# Side-chain swaps in a nanobody against YhfU

Our target was the uncharacterized protein YhfU from Escherichia coli O6:H1.

Target sequence: MKKIGVAGLQREQIKKTIEATAPGCFEVFIHNDMEAAMKVKSGQLDYYIGACNTGAGAALSIAIAVIGYNKSCTIAKPGIKAKDEHIAKMIAEGKVAFGLSVEHVEHAIPMLINHLK

Starting nanobody, numbered sequentially along its chain: EVQLVESGGGLVQPGGSLRLSCAASGRTGGIIVQAWYRQAPGKGRELVAGIVSAGIIVYADSVKGRFTISRDNAKNTLYLQMNSLRPEDTAVYYCVATVEYDSDDEDDYNGLEQYWGQGTLVTVSS

Here is the predicted structure of the unmutated complex.
């Protein structure tokens, strides 16, 4: 069972959305930004999801510093919804840290989770 | 569009100190991560220390208590103070900046770019 660390804004809503979208597929942990990122780097978590106002803010910045730029991406920006093809490409490239704008949580998280399960 | 120039590397005895500097120029307004990475012979690049946009500082466990990252915003300069140096600290040290740029282009989805300096060699040896 894959393990997801959720940080940043709307962490509780993101966790609920993951569990509703893919019941029984993931263990979901709410952490502060640093703890989640360090656990992904060490292999204790498989994925990092961080929401903020800009899609890249403080949460994704910590993931970039700790996990790596090459393993991090943004999946939704203010005014620009997530696209299924973009998420598929990012996962195919080996991304494990995903940033998004909070306005897109209800749309983008189910889309991401369906690709990760 | 960001240029990074490291300085301050050199040869030092175990237990010694060095201070690395990294001057940033160009379009620096969008920087969200500034970091020092190092690459020892035969190994991959690893994070040494970083400052993210919220001011949070990250250190690798191997350097905690010995290295201090800092920045001078007026000079656009990142520093790494390295104390109590050990032979295993021998590496090429890189200054790295990750920039978020404002783009309305739907094809440019990621909105991030990373810049690396050329590196400065630190050798810790008797």
């Amino acid at each position: 069972m894959k393990k997801i660390g959720v940080a940043g804004l709307q962490r509780e809503q993101i966790k609920k959305t993951i569990e509703a979208t893919a019941p029984g597929c993931f263990e979901v942990f709410i952490h502060n930004d640093m703890e989640a990122a360090m656990k992904v780097k060490s292999g204790q978590l498989d994925y990092y999801i961080g929401a903020c106002n800009t899609g890249a803010g403080a949460a994704l910045s910590i993931a970039i510093a700790v996990i790596g730029y090459n393993k991090s991406c943004t999946i939704a920006k203010p005014g620009i919804k997530a696209k299924d093809e973009h998420i598929a490409k990012m996962i195919a490239e080996g991304k494990v840290a995903f940033g998004l704008s909070v306005e897109h949580v209800e749309h983008a998280i189910p889309m991401l989770i369906n690709h990760l399960k | 569009e960001v240029q990074l120039v490291e300085s301050g590397g050199g040869l030092v005895q175990p237990g010694g100190s060095l201070r690395l500097s990294c001057a940033a120029s160009g379009r620096t307004g969008g920087i969200i991560v500034q970091a020092w990475y190092r690459q020892a012979p035969g190994k991959g690049r690893e994070l040494v220390a970083g400052i993210v946009s919220a001011g949070i500082i990250v250190y690798a466990d191997s350097v905690k208590g010995r290295f201090t990252i800092s920045r001078d915003n007026a000079k656009n300069t990142l520093y790494l103070q390295m104390n109590s140096l050990r032979p295993e600290d021998t590496a090429v040290y890189y200054c790295v900046a990750t920039v978020e740029y404002d783009s309305d282009d739907e094809d440019d989805y990621n909105g991030l770019e990373q810049y690396w300096g050329q590196g400065t060699l630190v050798t810790v040896s008797s």

All structures and binding effects here came from a computational model, and none was measured.

## I56Y + E100S

We begin with I56Y + E100S, which weakened predicted binding. In the binder's CDR2, Tyr56 settled against target Met34 and Ile62, which isoleucine had only grazed. But in CDR3, the short Ser100 nearly lost touch with target Ala56, perhaps outweighing the extra packing. The starting nanobody remained our working design.

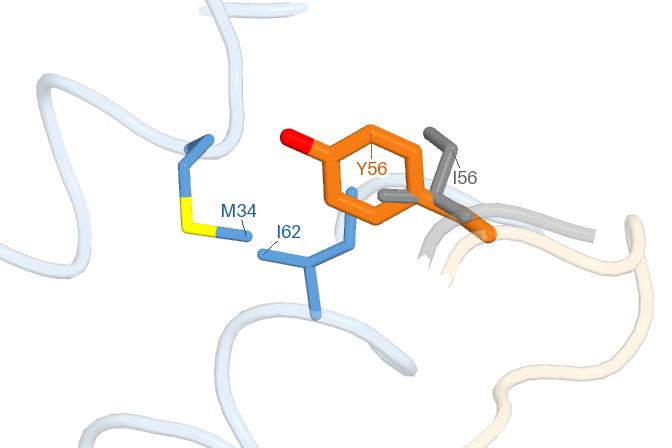
I56Y is shown beside target Met34 and Ile62, with the old side chain gray, the new one orange and target residues blue. These views use one predicted model apiece and draw its polar contacts as dashes; the discussion ignores those that don't recur across predictions.

## V52N + E106Q + L112V

The variant V52N + E106Q + L112V underperformed in silico. Binder Asn52 hydrogen-bonded to target Ser61 but left Ile62, while binder Val112 added packing against target Tyr69. Neutral Gln106 in CDR3 gave up a salt bridge to target Lys83, although binder Asp107 formed one. Hydrogen bonds lost by binder Tyr109 and Asn110 may have contributed.

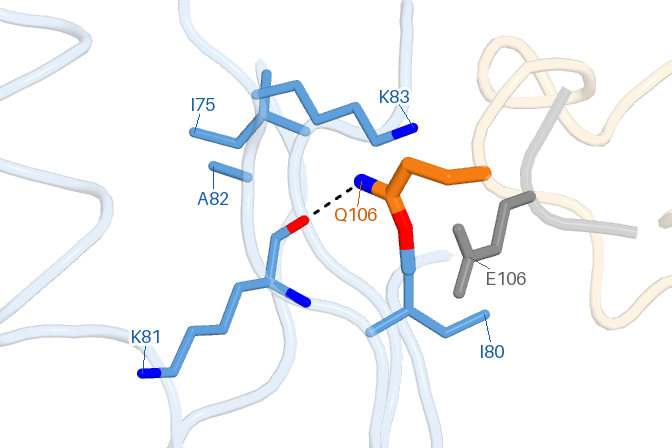
E106Q appears with target Ile80, Lys81 and Lys83.

## G29S + V33T + L112R

Next, G29S + V33T + L112R brought a predicted loss. In CDR1, position 29 stayed off the target, while the more polar Thr33 kept target Ser61 but lost Ile64 and Ala65. Binder Arg112 added a hydrogen bond to target Thr74, apparently too little compensation.

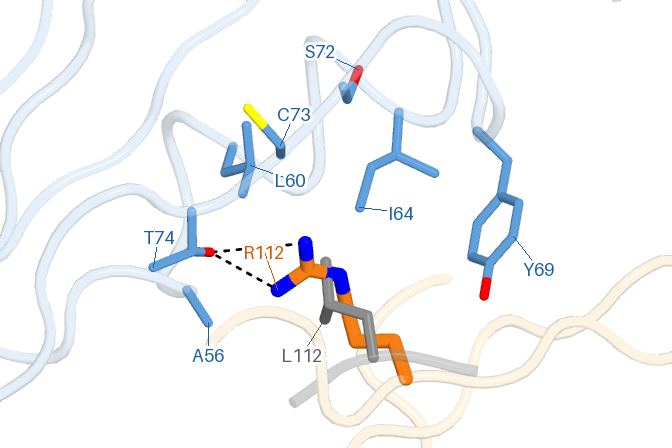
L112R is drawn with target Ile64, Tyr69 and Thr74.

## S53R + N110S + Q114L

S53R + N110S + Q114L was inferior by the score. Binder Arg53 found no lasting partner, and Leu114 lay against target Tyr69 as glutamine had. The likelier cost was binder Ser110, perhaps too short to keep asparagine's hydrogen bond to the target's Thr74 backbone.

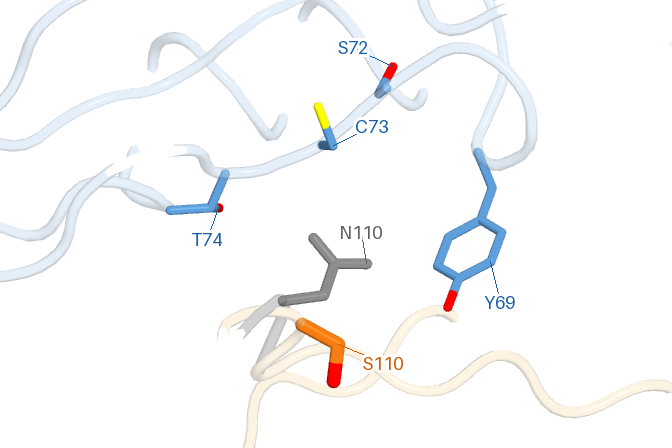
N110S is shown near target Cys73 and Thr74.

## V52T + Q114E

With V52T + Q114E, predicted binding was stronger, and this became the working design. Binder Thr52, shaped like valine but bearing a hydroxyl, still rested on target helix residues Ser61 and Ile62. Binder Glu114 still met target Tyr69. These unchanged contacts don't explain the gain.

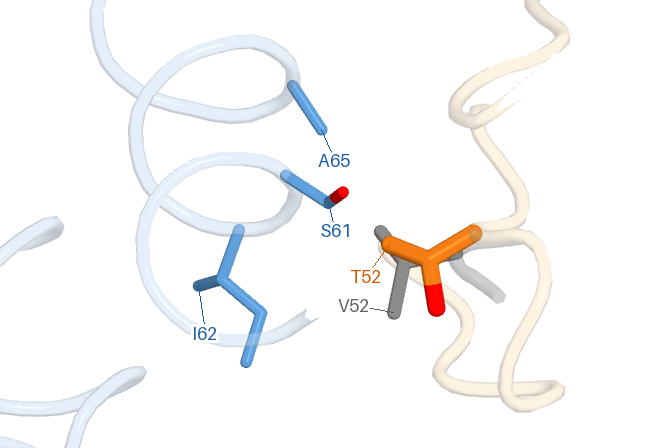
V52T appears beside target Ser61, Ile62 and Ala65.

## V33T + N110D + E114Q

V33T + N110D + E114Q probably underperformed the working design in silico. Binder Thr33 hydrogen-bonded to the target's Ser61 backbone but again lacked contact with Ile64, a possible cost of its polarity. Binder Asp110 bonded to target Thr74 through its own backbone, and binder Gln114 stayed against target Tyr69.

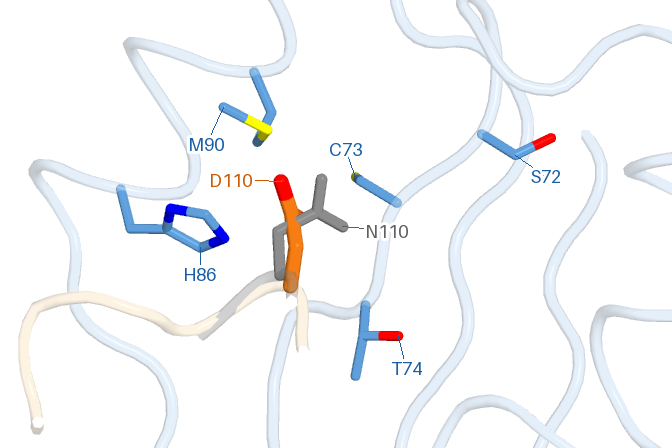
N110D is drawn among target Thr74, His86 and Met90.

## I32S + E114T

For I32S + E114T, the predicted loss was large. Beforehand, binder Ile32 had only brushed target Ser61 and Ile64, while binder Glu114 leaned on target Tyr69. The model could not place this variant reliably, so we have no new contacts to interpret.

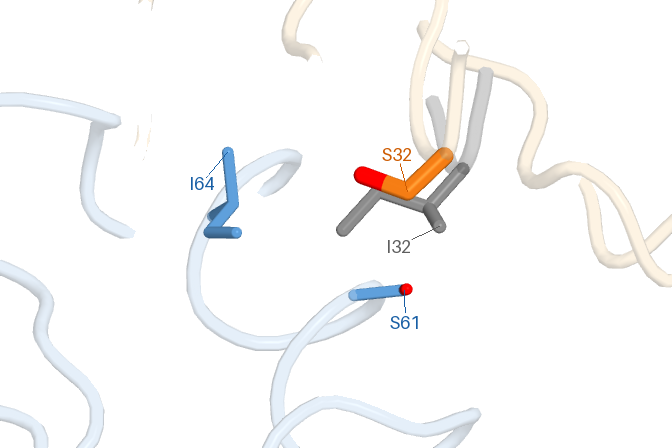
I32S is shown with target Ser61 and Ile64.

## V33Y + D107Y + Y109Q

V33Y + D107Y + Y109Q was predicted to impair binding. Binder Tyr33 retained target Ile64 and Ala65, but binder Tyr107 replaced a salt bridge to target Lys83 with simple packing. In CDR3, Gln109 hydrogen-bonded to target His86 and Glu93, abandoning tyrosine's fit against Ile80, Lys83 and His86. That patch may prefer a more hydrophobic partner.

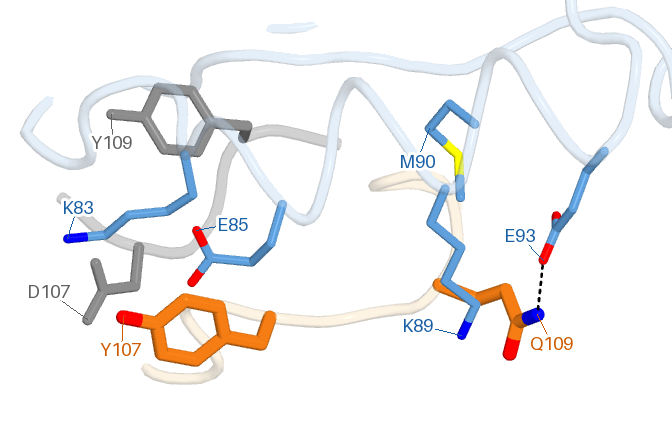
Y109Q + D107Y is shown near target Lys83 and Glu93, with the old binder laid onto the new pose.

## G29F + Y109L

G29F + Y109L left predicted binding about the same and was not kept. Binder Phe29 made no lasting contact. Leu109 preserved the binder's packing against target Ile80, Lys83 and His86 without tyrosine's hydrogen bonds, suggesting those bonds were dispensable.

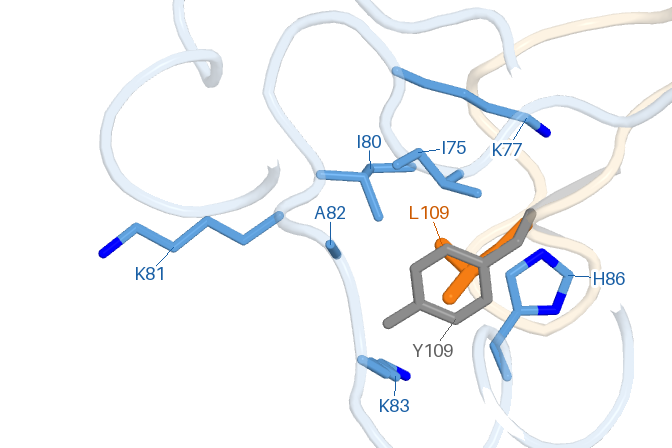
Y109L appears with target Ile80, Lys81, Lys83 and His86.

## I57F + V58I

The CDR2 pair I57F + V58I was roughly level by the score, so the working design stood. Binder Phe57 merely skimmed target Met34, as isoleucine had. The larger binder Ile58 reached target Ile62 as well as Met34 and Val66, but binder Val33 and Thr52 lost contacts, possibly cancelling the benefit.

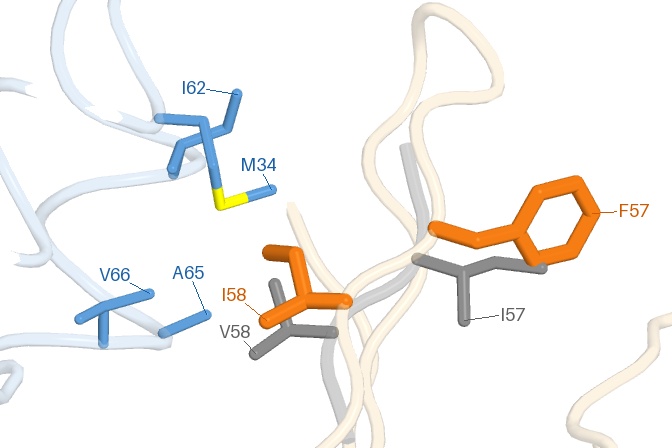
V58I + I57F is drawn beside target Met34, Ile62 and Val66.

## E100L + N110F

Predicted binding was far weaker with E100L + N110F. Both swaps added packing: binder Leu100 against target Ala56, and binder Phe110 against target Thr74, Ile75 and His86. Yet the hydrogen bond to target Thr74 vanished, and binder Tyr109 lost target His86. Hydrophobic bulk here may have disturbed how CDR3 sat.

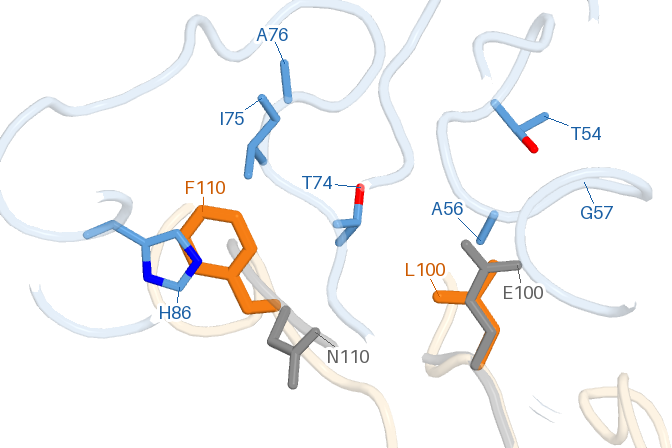
N110F + E100L is shown with target Ala56, Thr74, Ile75 and His86.

## Y101R + Y109L + E114Q

Y101R + Y109L + E114Q outperformed the working design in silico and replaced it. Binder Arg101 had no steady partner, Leu109 kept tyrosine's packing, and Gln114 stayed on target Tyr69. Nearby, binder Asn110 gained target Met90, and binder Leu112 gained target Ile64 and Cys73. CDR3 may have seated more snugly, though we cannot credit any single swap.

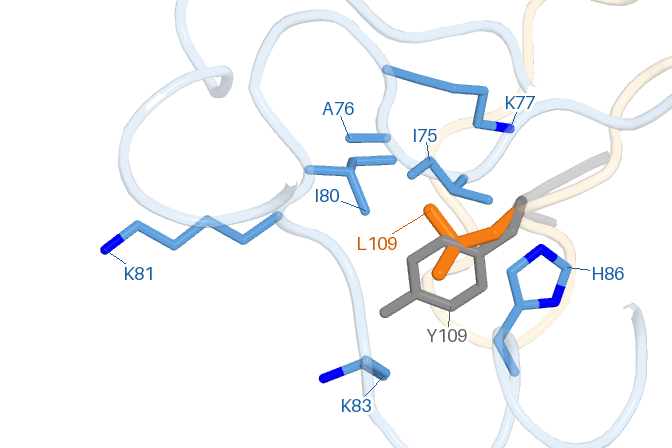
Y109L is drawn among target Ile80, Lys83 and His86.

## I56T + T98Y + E106D

A predicted loss followed I56T + T98Y + E106D. Binder Thr56 still touched target Ile62, binder Tyr98 still met target Ile64 and Tyr69, and the binder's Asp106 backbone bonded to target Lys83. However, binder Thr52, Val58 and Asn110 each lost packing, perhaps in accommodating the bulky tyrosine.

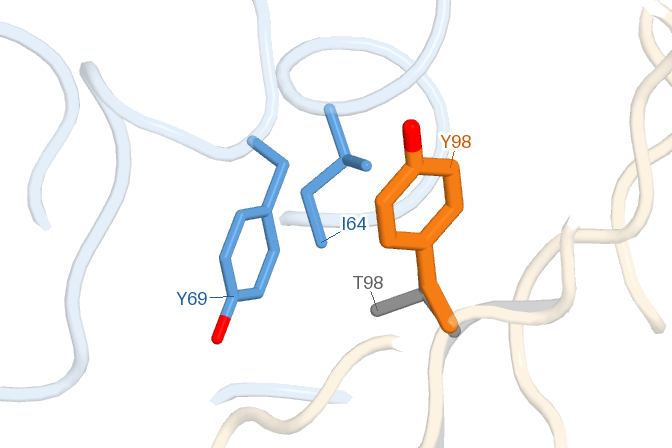
T98Y appears beside target Ile64 and Tyr69.

## I32F + E113L + Q114W

I32F + E113L + Q114W was far inferior by the score. Binder Ile32 and Glu113 had touched the target only lightly, while Gln114 rested against target Tyr69. No trustworthy complex emerged, leaving the cause unclear. Since serine at binder position 32 also accompanied this result, isoleucine might support CDR1's shape.

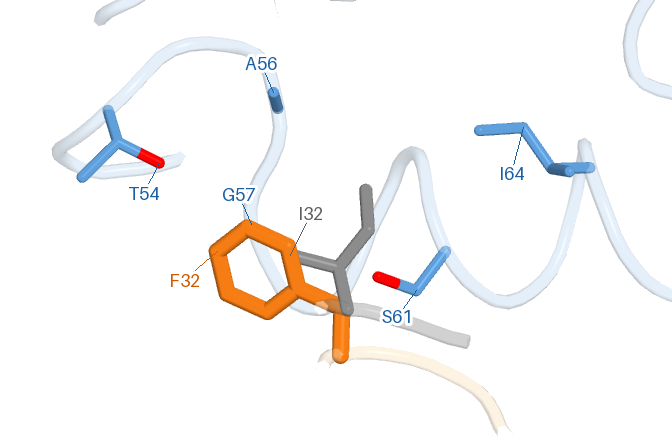
I32F is shown near target Ala56, Ser61 and Ile64.

## T52L + D108T + N110T

T52L + D108T + N110T was predicted to impair binding severely. The nanobody shifted on the target, with its larger Leu52 reaching target Ala65. Binder Thr108 kept its backbone bond to target Lys77. Binder Thr110 touched target His86 and Met90 but lost Cys73 and the Thr74 hydrogen bond, plausibly loosening an anchor.

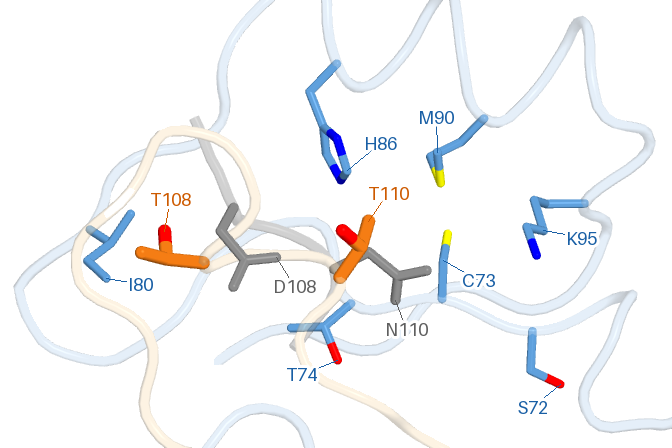
N110T + D108T is drawn with target Cys73, Thr74, His86 and Met90.

## A54N + N110V + Q114E

With A54N + N110V + Q114E, predicted binding was weaker. Binder Asn54 just grazed target Ala58, and binder Glu114 retained target Tyr69. Valine's side chain cannot hydrogen-bond, and binder Val110 lost target Thr74 along with Cys73 and Met90, which seems the likeliest cause.

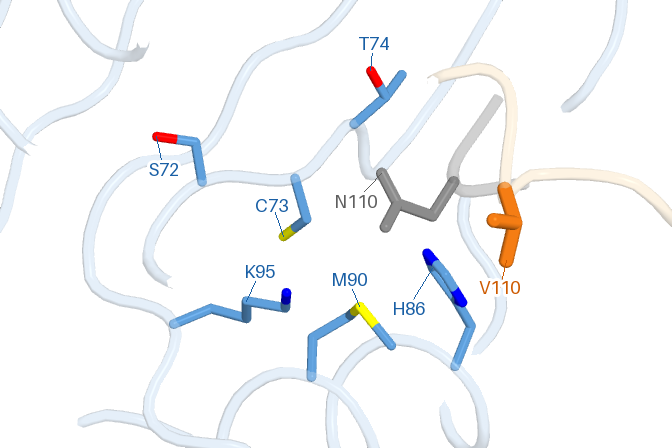
N110V appears among target Cys73, Thr74, His86 and Met90.

## A54D + S103D

A54D + S103D gave a predicted gain and became the working design. Binder Asp54 only brushed target Ala58 and Ser61. In CDR3, Asp103 replaced serine's backbone hydrogen bond to target Lys77 with a salt bridge, and the binder's Asp105 backbone engaged that lysine too. The added negative charge may have helped, even though binder Arg101 now brought a positive charge nearby.

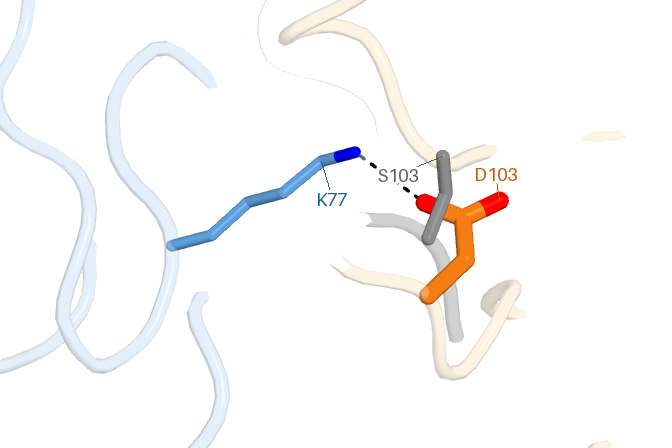
S103D is shown with target Lys77.

## The resulting nanobody

The best design carried V52T + A54D + Y101R + S103D + Y109L, with position 114 back to glutamine. Its predicted binding was far stronger than the starting nanobody's, and its interface was modelled with confidence.

Final sequence: EVQLVESGGGLVQPGGSLRLSCAASGRTGGIIVQAWYRQAPGKGRELVAGITSDGIIVYADSVKGRFTISRDNAKNTLYLQMNSLRPEDTAVYYCVATVERDDDDEDDLNGLEQYWGQGTLVTVSS

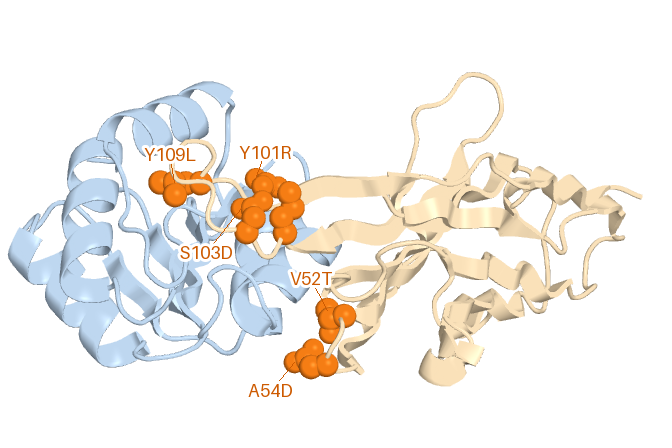
The final complex shows the target in pale blue, the binder in pale orange and side chains changed from the start as orange spheres.

## What YhfU wants from a binder

Because swaps came in groups, these preferences are inferences. The predictions favored compact, largely nonpolar binder residues, Val33, Thr52, Ile56 and Val58, along the target helix from Ser61 to Val66. Binder Thr98, Leu112 and Gln114 gathered around target Tyr69.

Elsewhere in CDR3, they favored leucine or tyrosine at 109 against target Ile80, Lys83 and His86, and asparagine at 110 bonding to the target's Thr74 backbone. Acidic side chains suited the target's loops, with binder Glu100 hydrogen-bonding around target Thr54 and binder Asp103 pairing with target Lys77.

The predictions argued most consistently against replacing binder Asn110, and also against disturbing Ile32, Val33 or Glu100. Extra bulk offered no dependable benefit, especially where it displaced a well-placed polar contact.